# Designing a nanobody against a DUF192 protein

The target was a protein from Eubacteriales containing DUF192, a domain of unknown function. The sequence used may represent only one domain of the protein.

Target sequence: MKELKVVNKRNSMFIGNVRIANKFTTRLKGLLGSSPLSSFQGLLIKPCKQVHTIGMRYSISIWYVDQKLRIVRIIDDLEPFKISPYVGDSHLIIEFPSKWAEITGSQEGDLLDVYI

Starting nanobody (VHH): EVQLVESGGGLVQPGGSLRLSCAASGRTSSINVMAWFRQAPGQEREFVAGIQWSNGRTLYADSVRGRFTNSRDNSKNTLYLQMNSLRAEDTAVYYCAAIPAVYGAYSASGDDFDYWGQGTLVTVSS

The predicted pose of the binder on its target:
Amino acid sequence: MKELKVVNKRNSMFIGNVRIANKFTTRLKGLLGSSPLSSFQGLLIKPCKQVHTIGMRYSISIWYVDQKLRIVRIIDDLEPFKISPYVGDSHLIIEFPSKWAEITGSQEGDLLDVYI
Amino acid sequence: EVQLVESGGGLVQPGGSLRLSCAASGRTSSINVMAWFRQAPGQEREFVAGIQWSNGRTLYADSVRGRFTNSRDNSKNTLYLQMNSLRAEDTAVYYCAAIPAVYGAYSASGDDFDYWGQGTLVTVSS
């Protein structure tokens, strides 16, 4: 499974190691023993403009990110069994632990640097 | 390993009702969430309603809340969508989908769901 290192360019904060969600069902099973995402873990869904949280047991932070890797919207505490807003500019969504934007000092408008 | 078969689509007048069924077969004990999606011509596929299989807890898109009801029959491994007060904008192919486990949020277009049915057409027209 491919992981990306993500850093907030404005404040130099290491955001986390982010795995790309894909259509391989058995790879997702390997993760699903599963507790909530730990600190500095993220899950990237691409392309994506909207998500739902059916079946989840805990809240998450979701960051909508455009094609230039700018954060265009944050919902820092999306509860289980919700549908997030549709955001037309979004190219991808990264899921992080609840309140991760607050914890990392990240905000809408920030640019992300992404490394392998 | 899981097969899903939808039924119950058809032509109906505005204000009418239809009931869709989705029968699951195969390794159905592994299913965690089942959901309905729909796609109108030229539009992106969109989430309609979902249900966590173990407890029956449901979520509805805003566009259908109050008009559509999701329910399940555990003994038949069948998901139902009761659609009332149908409108022209409900015209679409309706798909049943399932996932075996939940560990995060999923795309509202459903691209990341594991199992899909063939779809059943609902046409709402005068």

Residues are numbered sequentially along each chain, without an antibody numbering scheme. The site centered on the target loop from Gln50 to Met56, with Phe81 to Ile83 and the strand residues Leu43 and Glu95 nearby. The binder met it with all three complementarity-determining regions (CDRs) and framework residue Phe47.

All structures and binding outcomes here are computer predictions rather than measurements. Each trial introduced mutations into the current lead, the best binder up to that point.

## Trial 1: Val33Glu/Leu59Lys

With Val33Glu/Leu59Lys, the binder was predicted to hold the target far less firmly. Val33 in CDR1 and Leu59 in CDR2 had both packed against target Ile54, with Leu59 also reaching Phe81, Lys82 and Ile83. No reliable complex emerged, plausibly because charged groups suited this largely hydrophobic patch poorly.

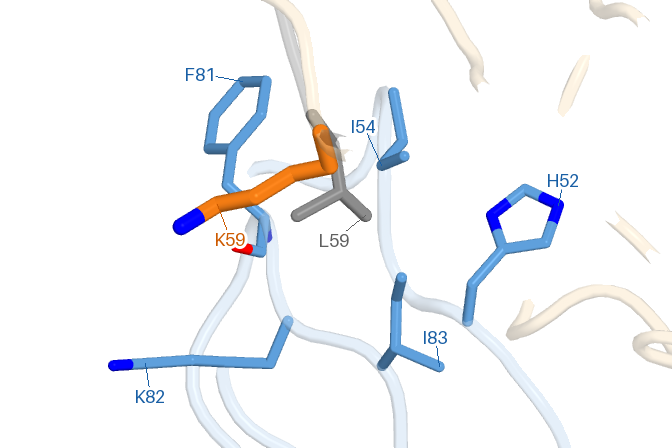
Leu59Lys is shown near target Ile54, Phe81 and Ile83, with the old side chain gray, the new one orange and target residues blue. In every panel, a dashed line is a polar contact in that particular model; the text counts only contacts that most of the models share.

## Trial 2: Arg57His/Tyr106Glu

Compared with the current lead, Arg57His/Tyr106Glu showed a large loss of predicted affinity. Binder Arg57 in CDR2 had rested on target Phe81, while Tyr106 in CDR3 had packed on target His52 and formed a backbone-to-backbone hydrogen bond with it. The variant's placement was uncertain, but either shorter side chain could have sacrificed packing.

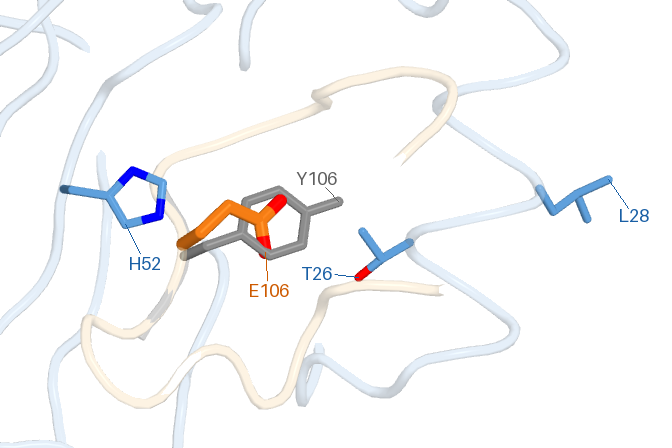
Tyr106Glu is shown with target Thr26, Leu28 and His52.

## Trial 3: Tyr106Ser/Asp114Asn

Tyr106Ser/Asp114Asn was flagged for a predicted loss of affinity. Asp114 in CDR3 had made no steady contact, so suspicion fell on serine, which offers little surface to cover target His52. Without a dependable complex, this remained an inference.

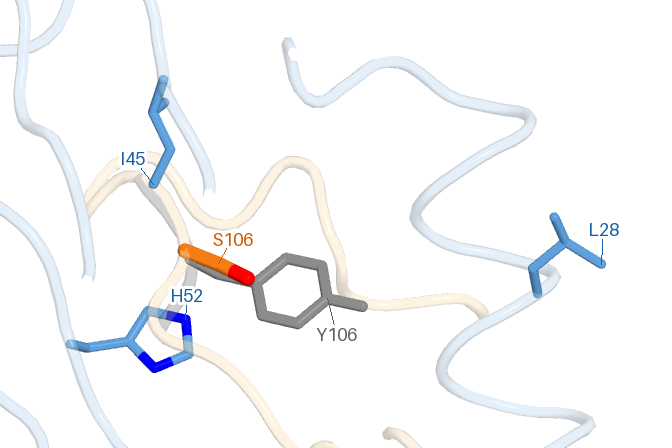
Tyr106Ser is shown with target Leu28, Ile45 and His52.

## Trial 4: Arg57Phe/Ala101Arg

The Arg57Phe/Ala101Arg variant was expected to lose affinity. Phenylalanine might have stacked on target Phe81 in place of arginine, while Ala101 in CDR3 had no stable contact to give up. However, the binder found no convincing position, leaving the cause unresolved.

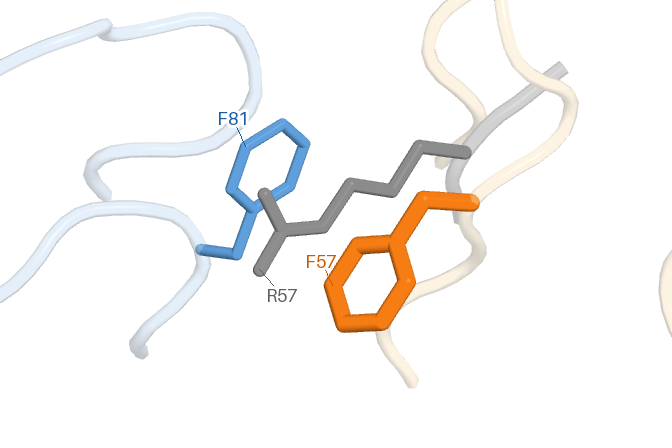
Arg57Phe is shown with target Phe81.

## Trial 5: Tyr106Arg/Phe113Tyr

Tyr106Arg/Phe113Tyr strengthened the predicted interaction and became the current lead. Arg106 preserved the backbone hydrogen bond and packing with target His52, suggesting that a long side chain could stand in for the ring. Tyr113, also in CDR3, kept phenylalanine's packing on His52 and added a hydrogen bond, presumably through its hydroxyl. Neither mutation was tested alone.

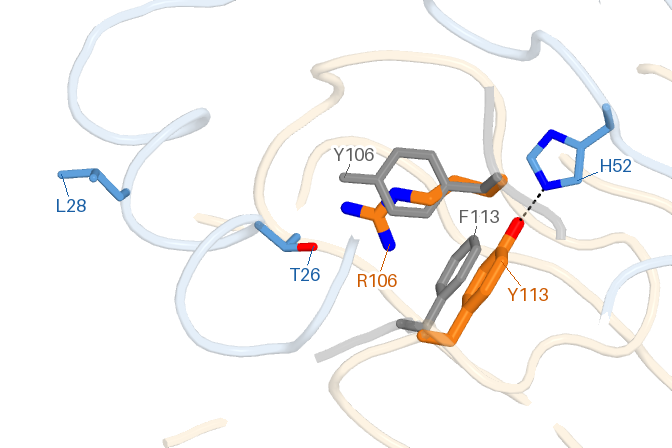
Tyr106Arg/Phe113Tyr is shown with target Thr26, Leu28 and His52.

## Trial 6: Ile99Tyr/Ala101Glu

With Ile99Tyr/Ala101Glu, the modelled binder held the target more firmly, and both mutations were carried forward. In CDR3, Ile99 had lacked a steady contact, whereas Tyr99 packed on target His52 and hydrogen-bonded to the Ile54 backbone. Ala101 had grazed target Gly30, and Glu101 made no lasting contact. The tyrosine's reach may have outweighed the loss of packing between binder Tyr103 and target Lys29.

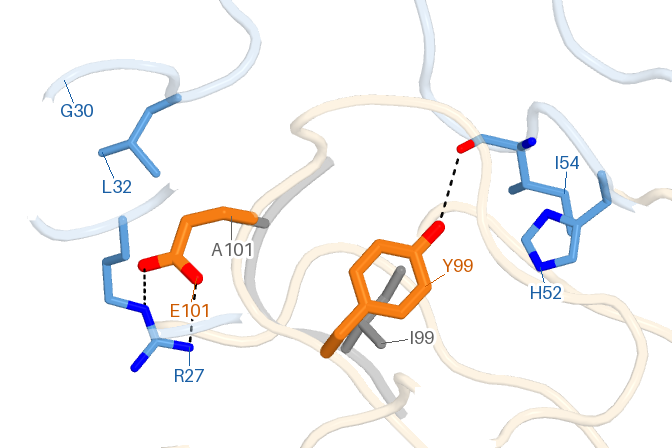
Ile99Tyr/Ala101Glu is shown with target Gly30, His52 and Ile54.

## Trial 7: Leu59Glu/Ala105Leu

Relative to the current lead, Leu59Glu/Ala105Leu showed a steep fall in computed affinity. Glu59 retained target Ile54 and Ile83 but lost Phe81 and Lys82. In CDR3, Ala105 had touched target Val51 and hydrogen-bonded through its backbone to Glu95. Leucine gave up that bond and packed against Ile45, Val51, Met56, Ile60 and Glu95. Binder Tyr99 and Val102 both lost packing, so the added bulk may have displaced the loop.

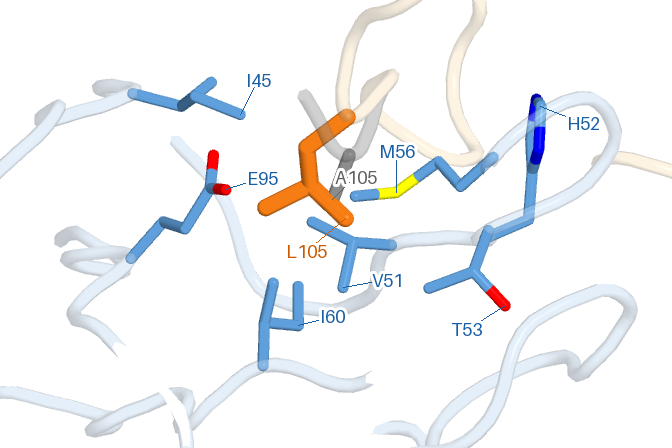
Ala105Leu is shown with target Ile45, Val51, Met56, Ile60 and Glu95.

## Trial 8: Val102Glu/Ala105Pro

For Val102Glu/Ala105Pro, the prediction was a loss of affinity. Glu102 in CDR3 kept valine's packing on target Gly55 and Met56, adding hydrogen bonds to the target's Met56 and Arg57 backbone and a salt bridge with that arginine. Proline, lacking an amide hydrogen, lost the bond to target Glu95 but packed against it, Val51, Met56 and Ile60. The new polar contacts may not have repaid the cost of stripping water from glutamate.

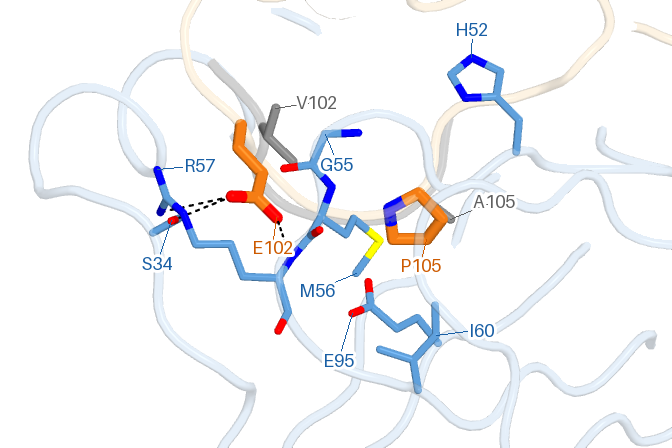
Val102Glu/Ala105Pro is shown with target Gly55, Met56, Arg57 and Glu95.

## Trial 9: Leu59Phe/Asp112Leu

The Leu59Phe/Asp112Leu variant was expected to lose much of its affinity. No trustworthy complex was obtained. Asp112 in CDR3 had no regular target partner, so a likelier explanation was that phenylalanine, although hydrophobic, fitted poorly into leucine's place among target Ile54, Phe81 and Ile83.

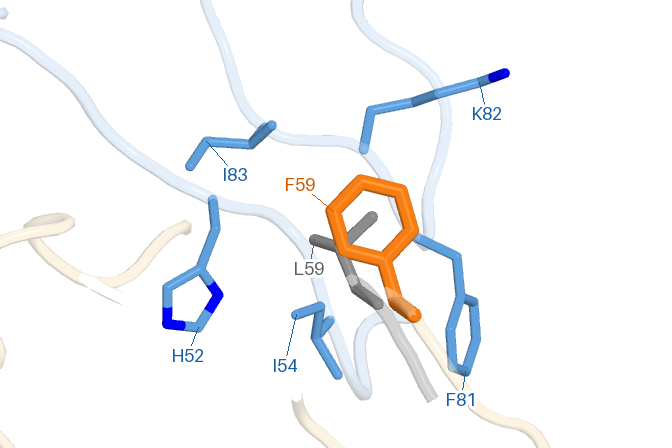
Leu59Phe is shown with target Ile54, Phe81, Lys82 and Ile83.

## Trial 10: Gly104Ser/Ser107Tyr

Gly104Ser/Ser107Tyr greatly weakened the predicted interaction. Both small CDR3 residues had only brushed the target, and Ser104 still did. Tyr107 packed on target Ile45 and Cys48 and hydrogen-bonded to the Lys46 backbone. Binder Ala108 gained target Val51, but Phe47 lost its contact with target His52 and Tyr103 with target Thr26, suggesting that the larger residues shifted the binder.

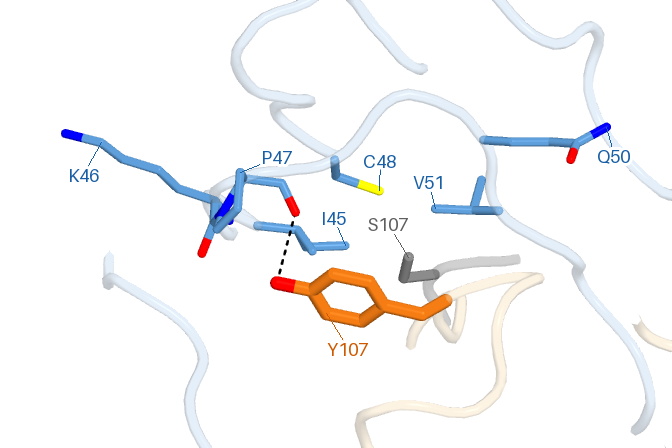
Ser107Tyr is shown with target Ile45, Lys46 and Cys48.

## Trial 11: Thr58Ser/Ala105Pro

With Thr58Ser/Ala105Pro, the binder was predicted to hold the target more firmly, and it became the current lead. Position 58 in CDR2 made no steady contact before or after. Pro105 again traded the hydrogen bond to target Glu95 for packing on Val51, Met56, Ile60 and Glu95, and may have stiffened the loop. Binder Tyr103 gained packing and a backbone hydrogen bond with target Lys29, and framework Glu44 hydrogen-bonded to target Tyr86. The contrast with trial 8 implicated Val102Glu there, although a benefit from Ser58 could not be excluded.

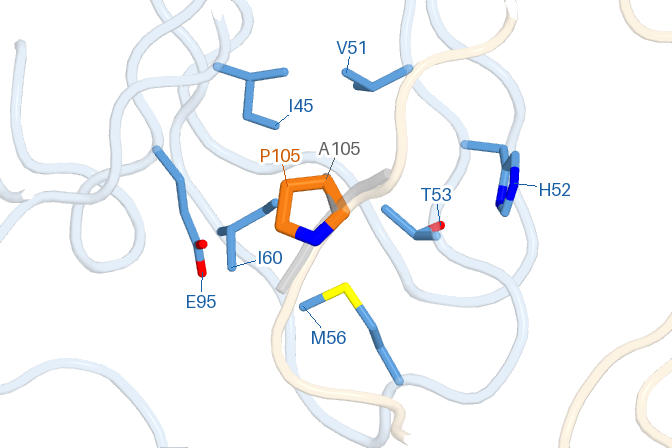
Ala105Pro is shown with target Val51, Met56, Ile60 and Glu95.

## Trial 12: Tyr103Gln/Asp111Leu

Against the current lead, Tyr103Gln/Asp111Leu showed a large drop in modelled affinity. In CDR3, Gln103 kept target Thr26 and Lys29 and touched Gly30 and Ser34, but no longer reached Leu43, which may have needed the aromatic ring. Leu111 packed on target Pro47, which aspartate had only skimmed. Hydrogen bonds from binder Glu44 to target Tyr86 and from the Val102 backbone to target Ser34 disappeared.

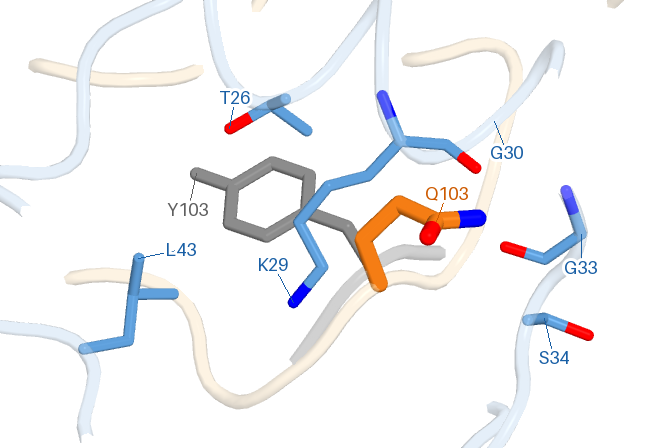
Tyr103Gln is shown with target Thr26, Lys29, Gly30, Ser34 and Leu43.

## Trial 13: Ile51Val/Ser107Asp

Ile51Val/Ser107Asp was flagged for a large predicted affinity loss. Position 51 in CDR2 met target Ile54 only lightly with either residue. Asp107 packed on target Cys48, where serine had lain loosely beside Cys48, Gln50, Val51 and His52. The contacts explained little, though a partly buried charge could have been costly.

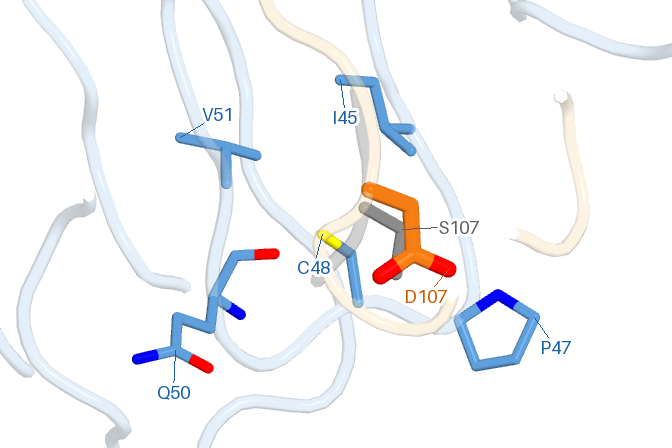
Ser107Asp is shown with target Cys48, Gln50 and Val51.

## Trial 14: Arg57Val/Ser107Asp

The Arg57Val/Ser107Asp variant was expected to bind far more weakly. Val57 still packed on target Phe81 and Asp107 again met target Cys48, while binder Val102 lost its backbone bond to target Ser34. A second large loss with a different partner mutation pointed toward aspartate as the shared liability.

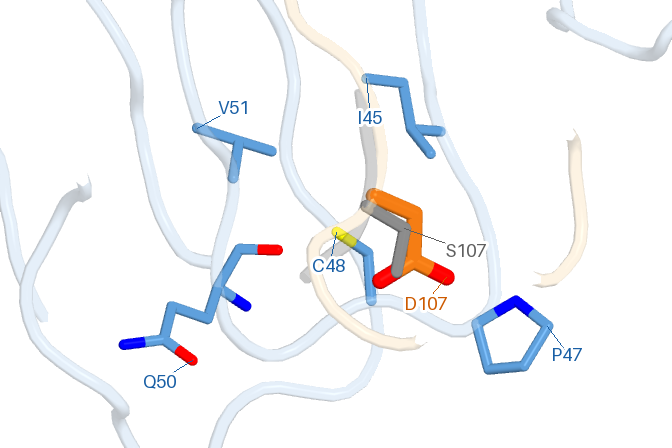
Ser107Asp is shown with target Ile45, Pro47 and Cys48.

## Trial 15: Tyr103Leu/Ala108Asn

Tyr103Leu/Ala108Asn sharply weakened the computed interaction. Asn108 in CDR3 kept alanine's packing and backbone pairing with target Gln50 and added a hydrogen bond to it. Leu103, like glutamine, retained target Thr26 and Lys29 but lost Leu43, and the bonds to target Ser34 and Tyr86 again vanished. Hydrophobicity alone apparently could not replace tyrosine's reach.

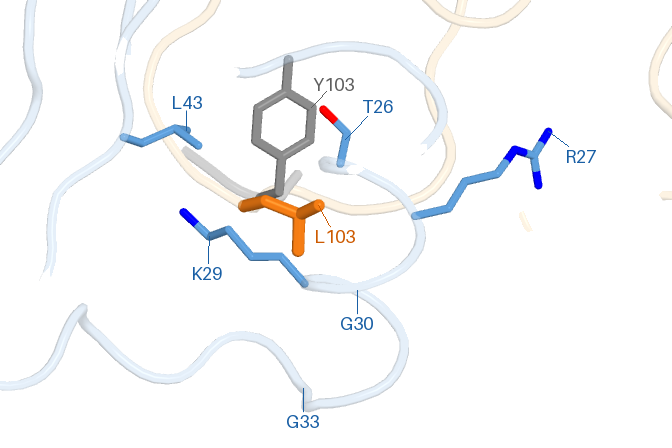
Tyr103Leu is shown with target Thr26, Lys29, Gly30 and Leu43.

## Trial 16: Asn32Tyr/Asp111Thr

With Asn32Tyr/Asp111Thr, the binder was modelled as holding the target much less firmly. Asn32 in CDR1 had no stable contact, whereas Tyr32 packed on target Gly55 and hydrogen-bonded to its backbone. Thr111 lost the slight contact with target Pro47. Binder Glu101, Val102 and Tyr103 lost interactions with target Gly30, Ser34 and Lys29, respectively, so the new ring may have pushed CDR3 aside.

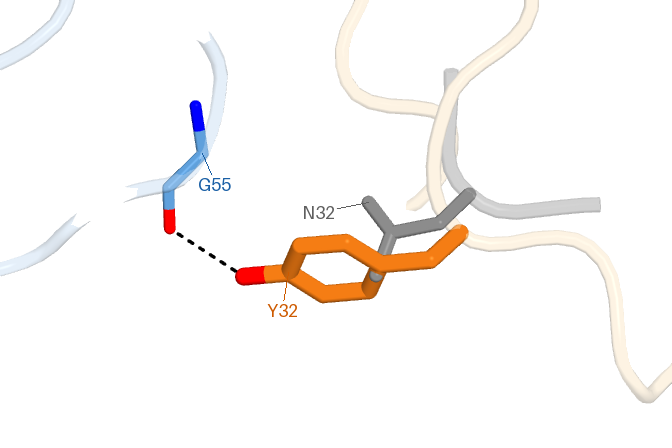
Asn32Tyr is shown with target Gly55.

## Trial 17: Pro105Ser/Arg106Glu

Compared with the current lead, Pro105Ser/Arg106Glu showed a severe loss of predicted affinity. The binder could not be placed reliably. Serine probably suited the hydrophobic pocket around target Val51, Met56 and Ile60 poorly, and glutamate at position 106, beside target His52, had also accompanied the large loss in trial 2.

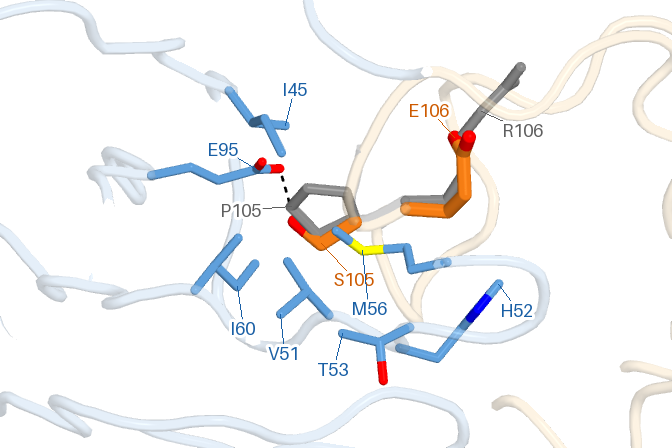
Pro105Ser/Arg106Glu is shown with target Val51, His52, Met56 and Ile60.

## Trial 18: Gln52Trp/Pro105Ile

For Gln52Trp/Pro105Ile, the prediction was a large affinity loss. Gln52 in CDR2 had packed on target Phe81, and Pro105 had occupied the pocket beside target Val51. Both replacements were bulkier and may have crowded the interface, but no well-defined complex was available to distinguish their effects.

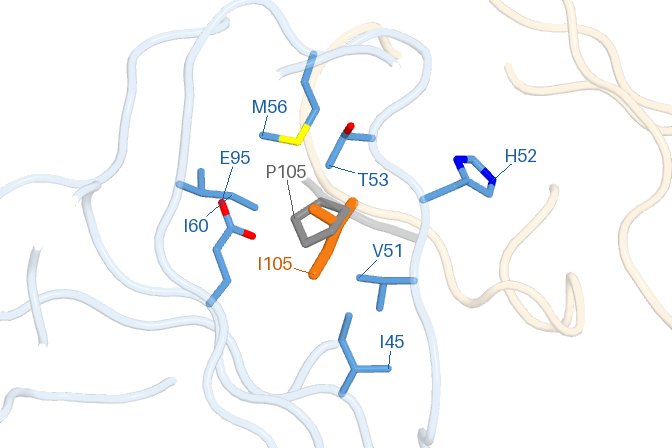
Pro105Ile is shown with target Val51, Met56, Ile60 and Glu95.

## What the target wants from a binder

The best design came from trial 11 and carried Thr58Ser/Ile99Tyr/Ala101Glu/Ala105Pro/Tyr106Arg/Phe113Tyr. It was predicted to bind far better than the starting nanobody, with a confidently modelled interface.

Final sequence: EVQLVESGGGLVQPGGSLRLSCAASGRTSSINVMAWFRQAPGQEREFVAGIQWSNGRSLYADSVRGRFTNSRDNSKNTLYLQMNSLRAEDTAVYYCAAYPEVYGPRSASGDDYDYWGQGTLVTVSS

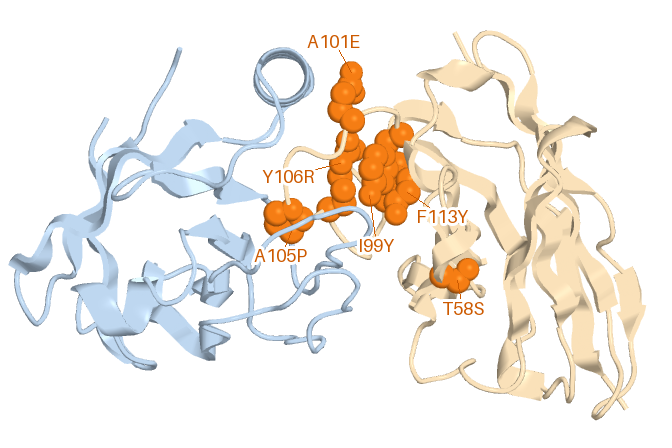
The final complex is shown with the target pale blue, the binder pale orange and side chains that differ from the start as orange spheres.

The predictions favored surrounding target His52 with binder Phe47, Tyr99, a long side chain such as Arg106, and a hydrogen-bonding Tyr113. The backbones of binder residues 106 and 108 paired with target His52 and Gln50. Beside them, the pocket formed by target Val51, Met56 and Ile60 was best served by compact, nonpolar Pro105, while aromatic Tyr103 spanned target Thr26, Lys29 and Leu43.

The predictions also favored keeping hydrophobic Val33 and Leu59 against target Ile54, Val102 against target Met56, and binder Gln52 and Arg57 against target Phe81. Because mutations were made in pairs, these individual preferences remained inferences.

The changes to avoid, by the same predictions, were charge at binder positions 33 and 59, acidic residues at 102, 106 and 107, and added bulk at 32, 52, 59, 105 and 107. New contacts were often no help, especially when established ones were lost elsewhere.